Client: What is the target?

Consultant: It is the bacterial UPF0225 protein ThimaDRAFT_0760, possibly just one domain of it. The binder is a nanobody. Every structure and effect here is computed, and no binding has been measured.

Client: The target sequence is: MKLLDQCPCGAAAQYPACCGRYLDADLLADTAEALMRSRYVAYVRGRTDYLLRTWHPSTRPPMLDLEGSEPVRWLGLQVRRVEAGGADDRHGIVEFVARYKVGGRAHRLHETSRFAREEGRWFYVDAMV

The starting nanobody is: QVQLQESGGGLVQAGGSLRLSCAASGGTDSIYMMGWFRQAPGKEREFVAASRWSSGTTYYADSVRGRFTISRDNAKNTVYLEMNSLKPEDTAVYYCAALTNPMLGGMSPHNVKFWGQGTQVTVSS

A model of the two together, with the target as the first chain:
Amino acid sequence: MKLLDQCPCGAAAQYPACCGRYLDADLLADTAEALMRSRYVAYVRGRTDYLLRTWHPSTRPPMLDLEGSEPVRWLGLQVRRVEAGGADDRHGIVEFVARYKVGGRAHRLHETSRFAREEGRWFYVDAMV
Amino acid sequence: QVQLQESGGGLVQAGGSLRLSCAASGGTDSIYMMGWFRQAPGKEREFVAASRWSSGTTYYADSVRGRFTISRDNAKNTVYLEMNSLKPEDTAVYYCAALTNPMLGGMSPHNVKFWGQGTQVTVSS
């Protein structure tokens, strides 16, 4: 019997049946919210490969360094608002708050993120103001 | 909202040095990285240098590595760019930039939301 591995994205599901479907299997996120939650979990788990391949090419950084001398420790995610981004949409907006620690200090990240669907795949594009 | 104010630009002869400063105000507790971009006439804004706010880890564009040094003073919410061995091709408007989102991992013109007004650096031959 395996220990239960609760999904860090805040959904009431275990990781393998939640974001693990996207990070560890071939399932593609079908909504902007699902992609956003899976990308948060990818930050928690240091999955830079997943982050880069789900980043829209027009805004993708050439590399992503998550292992710096003072790594970010993620403490939780709350999705606040979803605008469009459904299974039949080509664009989506997800507003969220993520809490984290770096350098011994706690912080809140409050972001409204834009997503686009191209050739059947959702991508993170960038943050709105 | 983070607000950024650059200073220190000017005219200098090739081989010379300048020191740019950028003071941050408003919401500075949320700063994850600060850094510098530059834009020459007719060109796109390009990355120059950045520093992680907490650790001080530094990053440089290849074109400036070894000649420019970024540093920060957390108490003053200020970053500095010491530019040495300046070349005419360094002529540009230099923009201070800030990231408040650690998910971005690095700076690009598309990821940065907080910019200063820019300061002109002109390197004469």
């Amino acid at each position: 019997m395996k220990l239960l591995d609760q999904c860090p994205c805040g959904a009431a599901a275990q990781y393998p049946a939640c974001c693990g479907r996207y990070l560890d299997a071939d399932l593609l996120a079908d909504t902007a919210e699902a992609l956003m939650r899976s990308r948060y979990v990818a930050y928690v788990r240091g999955r830079t490969d997943y982050l880069l391949r789900t980043w829209h090419p027009s805004t993708r950084p050439p590399m992503l360094d998550l292992e710096g001398s003072e790594p970010v420790r993620w403490l939780g995610l709350q999705v606040r608002r979803v605008e469009a981004g459904g299974a039949d949409d080509r664009h989506g907006i997800v507003e969220f708050v993520a809490r984290y620690k770096v350098g011994g200090r706690a912080h809140r990240l409050h972001e409204t993120s834009r997503f686009a669907r191209e050739e059947g795949r959702w991508f993170y594009v960038d943050a709105m103001v | 909202q983070v607000q950024l104010q650059e200073s220190g630009g000017g005219l200098v002869q090739a081989g010379g040095s300048l020191r740019l400063s950028c003071a941050a105000s408003g919401g500075t507790d949320s700063i994850y990285m600060m850094g510098w971009f530059r834009q020459a006439p007719g060109k796109e804004r390009e990355f120059v240098a950045a520093s992680r706010w907490s650790s001080g880890t530094t990053y440089y564009a290849d074109s400036v590595r070894g000649r420019f040094t970024i540093s920060r003073d957390n108490a003053k919410n200020t970053v500095y760019l010491e530019m040495n061995s300046l070349k005419p091709e360094d002529t540009a408007v230099y923009y201070c930039a800030a990231l408040t989102n650690p998910m971005l991992g690095g700076m690009s013109p598309h990821n940065v939301k907080f910019w200063g007004q820019g300061t002109q650096v002109t390197v004469s031959s």

Where is the site?

Consultant: It spans the target's helical Tyr40 and Tyr43, strand residues such as Trp74, Phe96 and Leu109, and loop residues between Trp55 and Val72. Numbering is sequential along each chain and follows no antibody scheme. Each trial is compared with the incumbent, the best design so far.

Client: The first trial is S55G in CDR2, where the binder's serine hydrogen-bonds through its backbone to target Glu70. Does the variant gain or lose affinity?

Consultant: It gains predicted affinity and becomes the incumbent. The glycine backbone bonds to target Ser69 as well as Glu70, and binder Thr57 bonds to the Ser69 backbone, though CDR3 loses contacts with target Trp55 and Thr59. Glycine's flexibility probably lets CDR2 settle against the target loop.

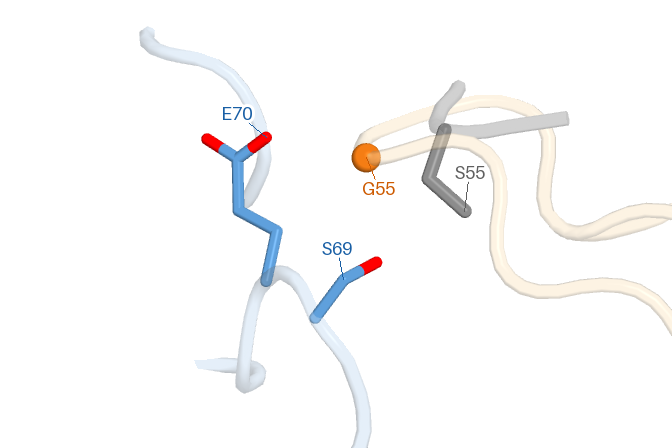
S55G beside target Ser69 and Glu70, with the old side chain gray, the new one orange and target residues blue. Throughout, dashed lines are the polar contacts of just the one model drawn; only those that persist from model to model count as bonds in the text.

Client: Binder Leu104, in CDR3, only grazes target Trp55, Pro61, Leu64 and Tyr124. Can L104Y be regarded as beneficial?

Consultant: No, it is predicted to be inconsequential, so the incumbent stays. The tyrosine rests against target Trp55 and Tyr124 and hydrogen-bonds to the latter. These new contacts do not explain the lack of gain.

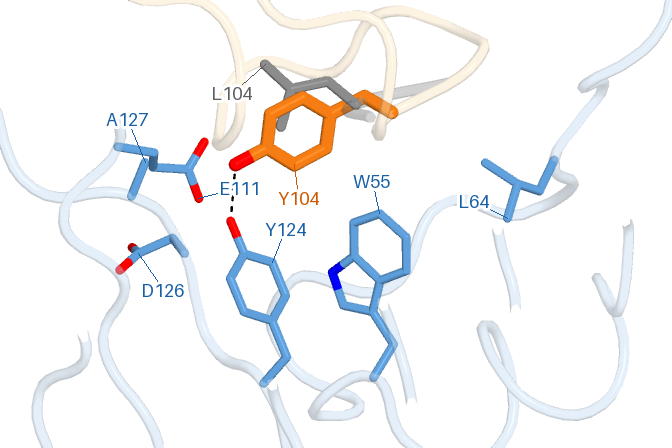
L104Y with target Trp55, Glu111 and Tyr124.

Client: Take D29N, S54K and M103W together. In CDR1, Asp29 has a backbone hydrogen bond with target His107. In CDR2, Ser54 bonds to target Glu70 and the Gly103 backbone. In CDR3, Met103 sits among target Tyr40, Tyr43, Trp74, Phe96 and Leu109. Is this a gain-of-affinity combination?

Consultant: No, it greatly reduces predicted affinity and is dropped. The asparagine has no lasting contact, the lysine forms a salt bridge with target Glu70, and the tryptophan keeps methionine's partners. However, the binder shifts, and its Asn101 leaves target Leu109. The rigid indole may be too bulky for that pocket, but no mutation can be blamed individually.

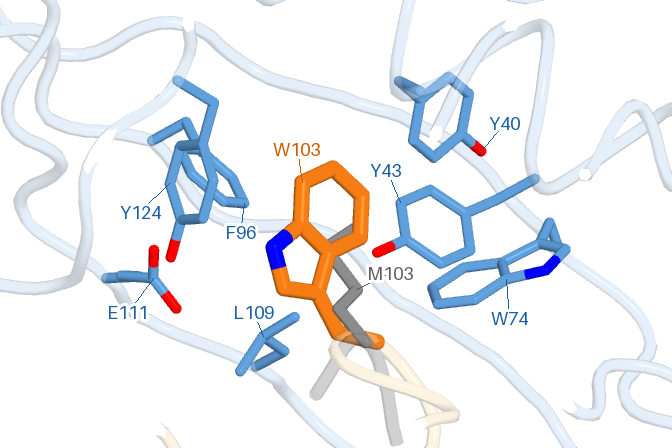
M103W among target Tyr40, Tyr43, Trp74, Phe96 and Leu109.

Client: The binder's Arg52, in CDR2, hydrogen-bonds to the backbone of target Asp65. What is the effect of R52Y on binding?

Consultant: Negative, as predicted, so arginine stays. Tyrosine lies against target Gly68 without that bond, and binder Thr57 loses its bond to the target's Ser69 backbone. A ring seems a poor substitute for a long, flexible hydrogen-bond donor.

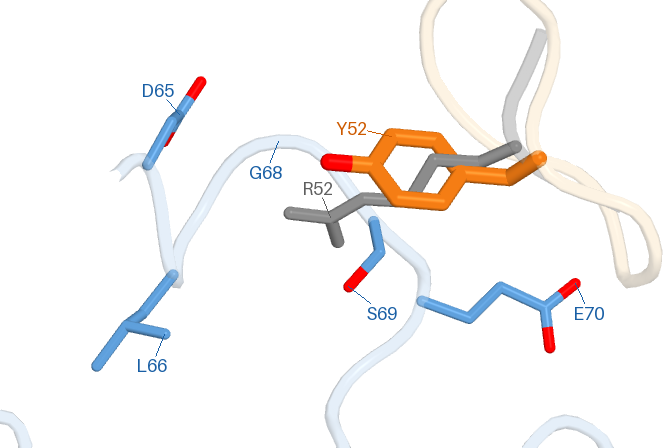
R52Y near target Asp65, Gly68 and Ser69.

Client: Binder Gly106, in CDR3, has no consistent target contact. I claim the G106T variant and the incumbent bind about equally. True or false?

Consultant: False; the variant is predicted to bind better and takes over. Threonine nestles against target Met63. Adding a small side chain there apparently outweighs losing binder Thr57's bond to target Ser69.

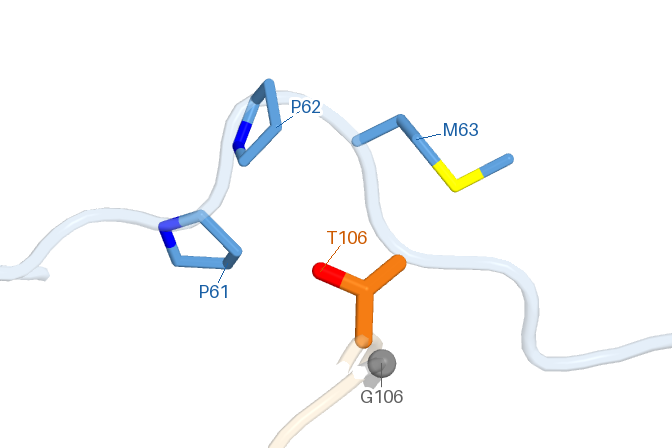
G106T beside target Pro61, Pro62 and Met63.

Client: Binder Asn111, also in CDR3, has no regular partner either. Does the N111Y variant hold onto the target as well as before?

Consultant: Yes, and even better in the prediction, so it is the new incumbent. The ring lies against target Trp55 and Thr59, and the tyrosine hydrogen-bonds to Trp55 and to the backbones of Thr59 and Val125. Binder Met107 and His110 also gain contacts. Tyrosine likely suits this spot because it offers both a broad face and a far-reaching hydroxyl.

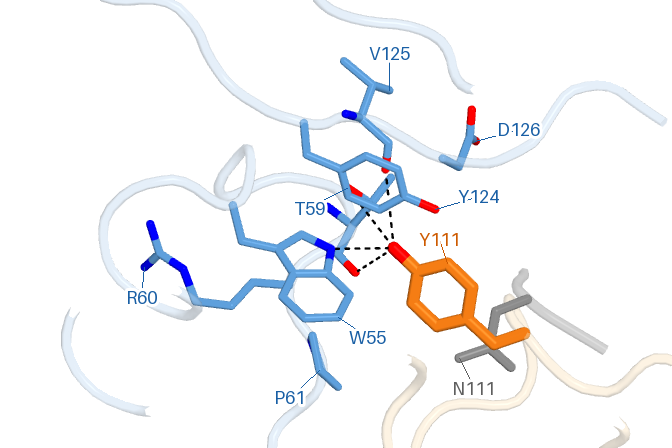
N111Y with target Trp55, Thr59 and Val125.

Client: Next door, binder His110 touches target Thr59 and hydrogen-bonds to Asp126. Does H110R gain or lose affinity?

Consultant: Neither; predicted affinity is conserved, and histidine stays. Arginine still touches target Thr59 and forms a salt bridge with Asp126, but binder Tyr111 loses its packing on Thr59 and its bond to Val125. The gain and the losses may cancel.

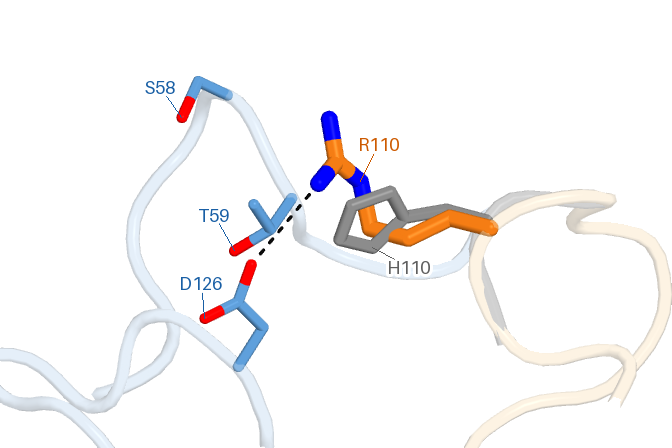
H110R with target Thr59 and Asp126.

Client: Binder Arg52 now bonds to the backbones of target Asp65 and Glu67 and forms a salt bridge with Asp65. Is R52H beneficial?

Consultant: No, it is predicted to be detrimental and is not kept. Histidine merely leans on target Gly68, and binder Gly55 loses its bond to target Ser69. Shorter and mostly uncharged, histidine probably cannot span this acidic loop as arginine does.

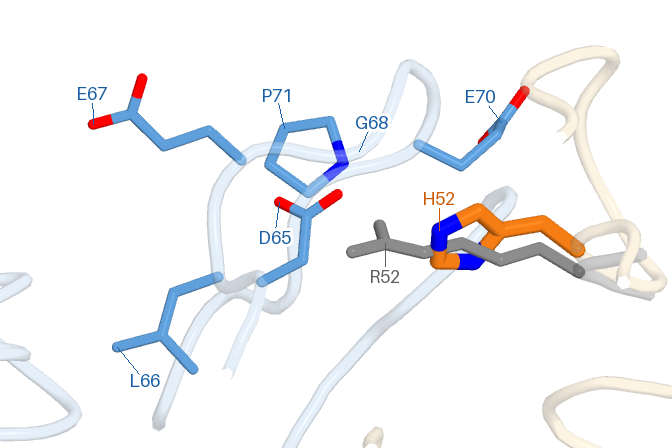
R52H near target Asp65, Glu67 and Gly68.

Client: Consider Y32W, S54Y and L104P. The binder's Tyr32, in CDR1, rests on target Val72, its Ser54 bonds to target Glu70, and its Leu104 contacts target Trp55. Does this set improve affinity?

Consultant: No, computed affinity falls sharply, and the incumbent stands. The binder repositions, with the new tryptophan on target Trp55 and Pro61 and the new tyrosine on Pro61 and Pro62. The proline only brushes target Tyr43 and Leu109. Larger rings or a constrained CDR3 backbone could each upset the original fit, and this trial cannot separate them.

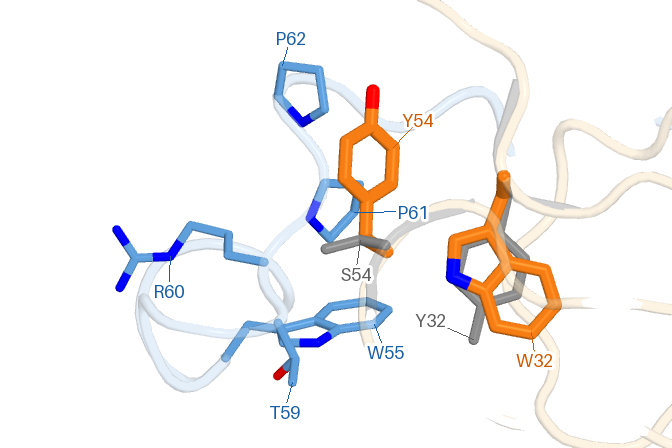
S54Y and Y32W near target Trp55, Pro61 and Pro62, with the old binder laid onto the new pose.

Client: Binder Tyr111 engages target Trp55, Thr59 and Val125. What does Y111S do to binding?

Consultant: The predicted effect is negative, so tyrosine remains. Serine finds no stable partner, and binder His110 loses its bond to target Asp126. A hydroxyl evidently needs the ring's reach and packing to be useful here.

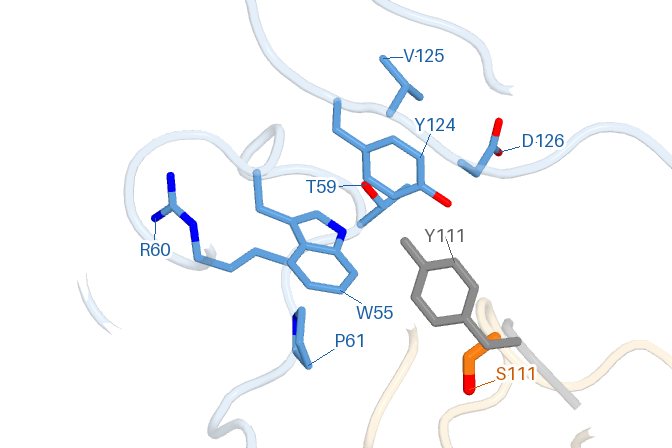
Y111S near target Trp55, Thr59 and Val125.

Client: Now take G55S, M107F and Y111D. Binder Gly55 bonds through its backbone to target Ser69, Met107 in CDR3 lies on target Pro62 and Met63, and Tyr111 has the partners just named. The claim is that variant and incumbent bind about equally. True or false?

Consultant: False; the variant is expected to bind far worse and is set aside. The serine hardly meets target Ser69 and Glu70, while the phenylalanine and aspartate make no persistent contact. Binder Arg52 also loses its salt bridge. Undoing two earlier gains plausibly accounts for much of this, leaving phenylalanine's own effect unknown.

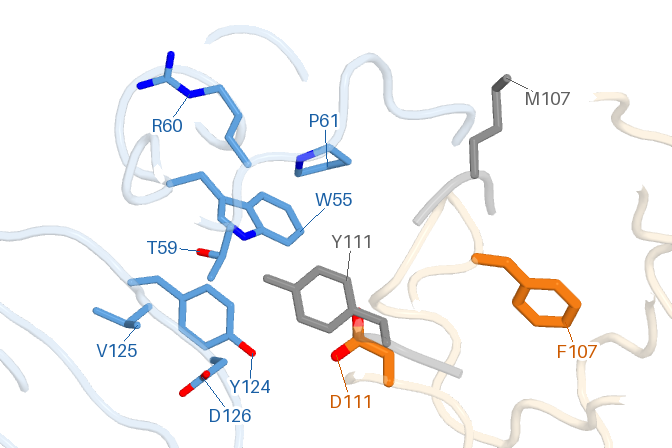
Y111D and M107F, with target Trp55, Thr59, Pro61 and Asp126.

Client: What about L104Y, S108T and P109E, all in CDR3? Binder Leu104 contacts target Trp55, Ser108 contacts target Pro61, and Pro109 has no fixed partner. Does this variant hold on as well as before?

Consultant: Yes, it is predicted to hold on even better, and all three mutations enter the incumbent. Tyrosine packs against target Trp55 and Tyr124 and hydrogen-bonds to Glu111 and Tyr124. Threonine keeps the contact with target Pro61, and glutamate remains unpartnered. The gain comes although binder Arg52 loses its salt bridge. L104Y alone was neutral in an earlier background, so credit belongs to the set.

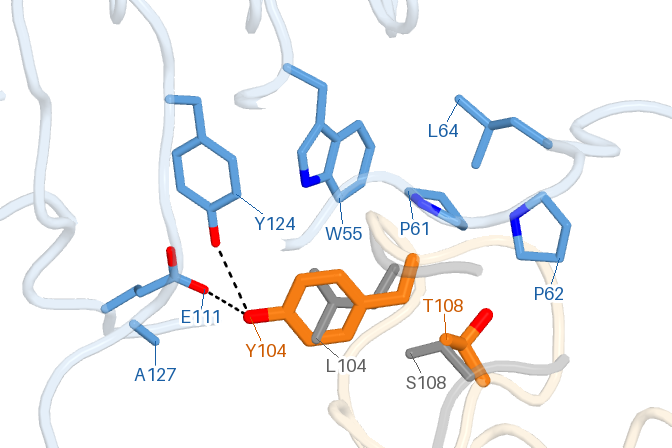
L104Y and S108T with target Trp55, Pro61, Glu111 and Tyr124.

Client: Binder Pro102, in CDR3, sits against target Val72, Trp74 and Tyr100. Does P102G gain or lose affinity?

Consultant: It loses a great deal of predicted affinity, and proline stays. The variant cannot be placed reliably on the target, so its contacts are unknown. Glycine presumably removes both a hydrophobic ring and the stiffness that positions the binder's neighboring Met103.

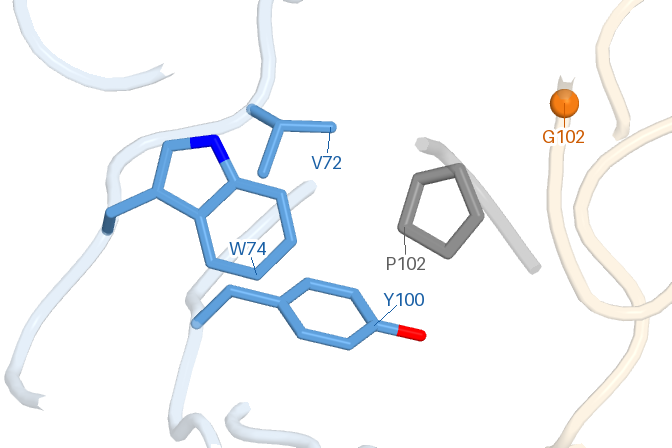
P102G near target Val72, Trp74 and Tyr100, with the variant laid onto the earlier design's pose.

Client: Binder His110 still touches target Thr59 and bonds to Asp126. Can H110D be regarded as beneficial?

Consultant: No, it is detrimental in the model and is not adopted. Aspartate makes no sustained contact, and binder Tyr104, Thr108 and Tyr111 all give up interactions. Repulsion from target Asp126 is a likely cause, consistent with histidine and arginine both being tolerated.

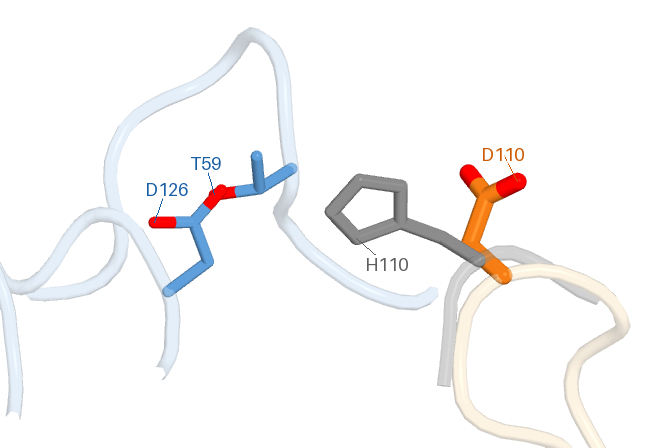
H110D near target Thr59 and Asp126.

Client: Binder Arg52 retains its bonds to the backbones of target Asp65 and Glu67. Is R52L a gain-of-affinity substitution?

Consultant: No, it reduces predicted affinity severely, so the incumbent holds. Leucine just skims target Glu70 and Val102, while binder Gly55 and Tyr59 lose their bonds to target Ser69 and Asp65. With no polar tip, leucine seems to leave CDR2 poorly anchored.

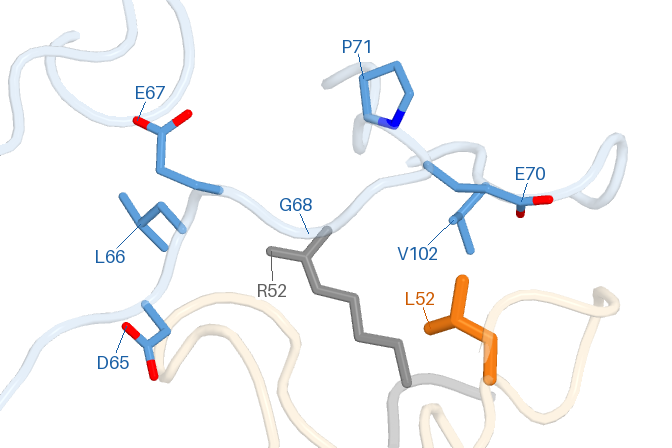
R52L near target Asp65, Glu67, Glu70 and Val102.

Client: Take R52H, Y59N and Y111W. Binder Arg52 holds those same backbones, and Tyr59 in CDR2 packs against and bonds to target Asp65. Binder Tyr111 engages target Trp55, Thr59, Val125 and Asp126. What is the effect?

Consultant: Negative, and by a wide predicted margin, so none is kept. No dependable binding arrangement emerges. R52H was already unfavorable alone, and the other mutations may compound it by removing tyrosines that both pack and hydrogen-bond, but their shares are unknown.

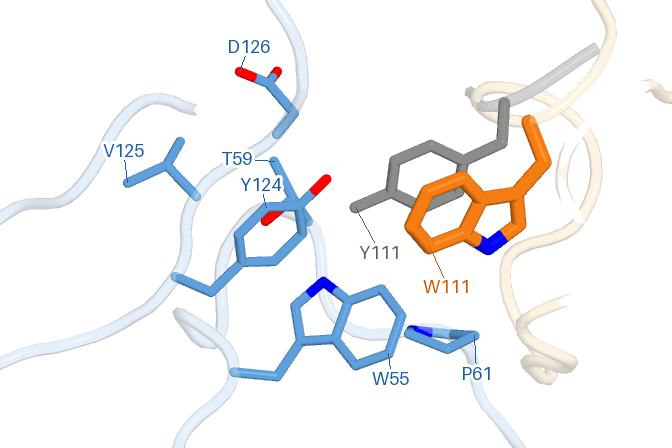
Y111W near target Trp55, Thr59 and Val125, with the variant laid onto the earlier design's pose.

Client: Which design is best overall?

Consultant: It is the one carrying S55G, L104Y, G106T, S108T, P109E and N111Y. It is predicted to bind far better than the starting nanobody, with a confidently modelled interface.

Its sequence is: QVQLQESGGGLVQAGGSLRLSCAASGGTDSIYMMGWFRQAPGKEREFVAASRWSGGTTYYADSVRGRFTISRDNAKNTVYLEMNSLKPEDTAVYYCAALTNPMYGTMTEHYVKFWGQGTQVTVSS

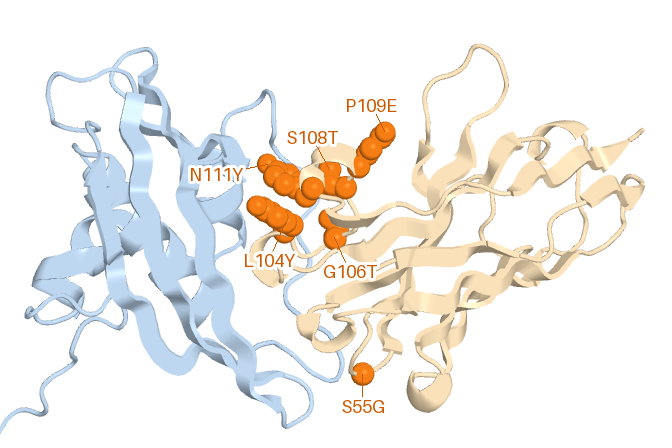
The final complex, with the target pale blue, the binder pale orange and side chains that differ from the start as orange spheres.

Client: So what does this target want from a binder?

Consultant: The predictions favor a CDR3 with Pro102 against target Val72, Trp74 and Tyr100, and Met103 in the hydrophobic pocket of target Tyr43, Trp74, Phe96 and Leu109, though methionine is never varied alone. They favor tyrosine at binder position 111, reaching target Trp55, Thr59 and Val125, and a small threonine at 106 against target Met63. Binder position 110 accepts histidine or arginine opposite target Asp126. Tyrosine at 104 is favored only as part of a set with Thr108 and Glu109.

In CDR2, they favor arginine at 52 to hydrogen-bond to the backbone of the target's acidic loop, and glycine at 55 to approach target Ser69. They argue against replacing the binder's Arg52 with a ring or leucine, removing Pro102, shrinking Tyr111, or placing a negative charge opposite target Asp126.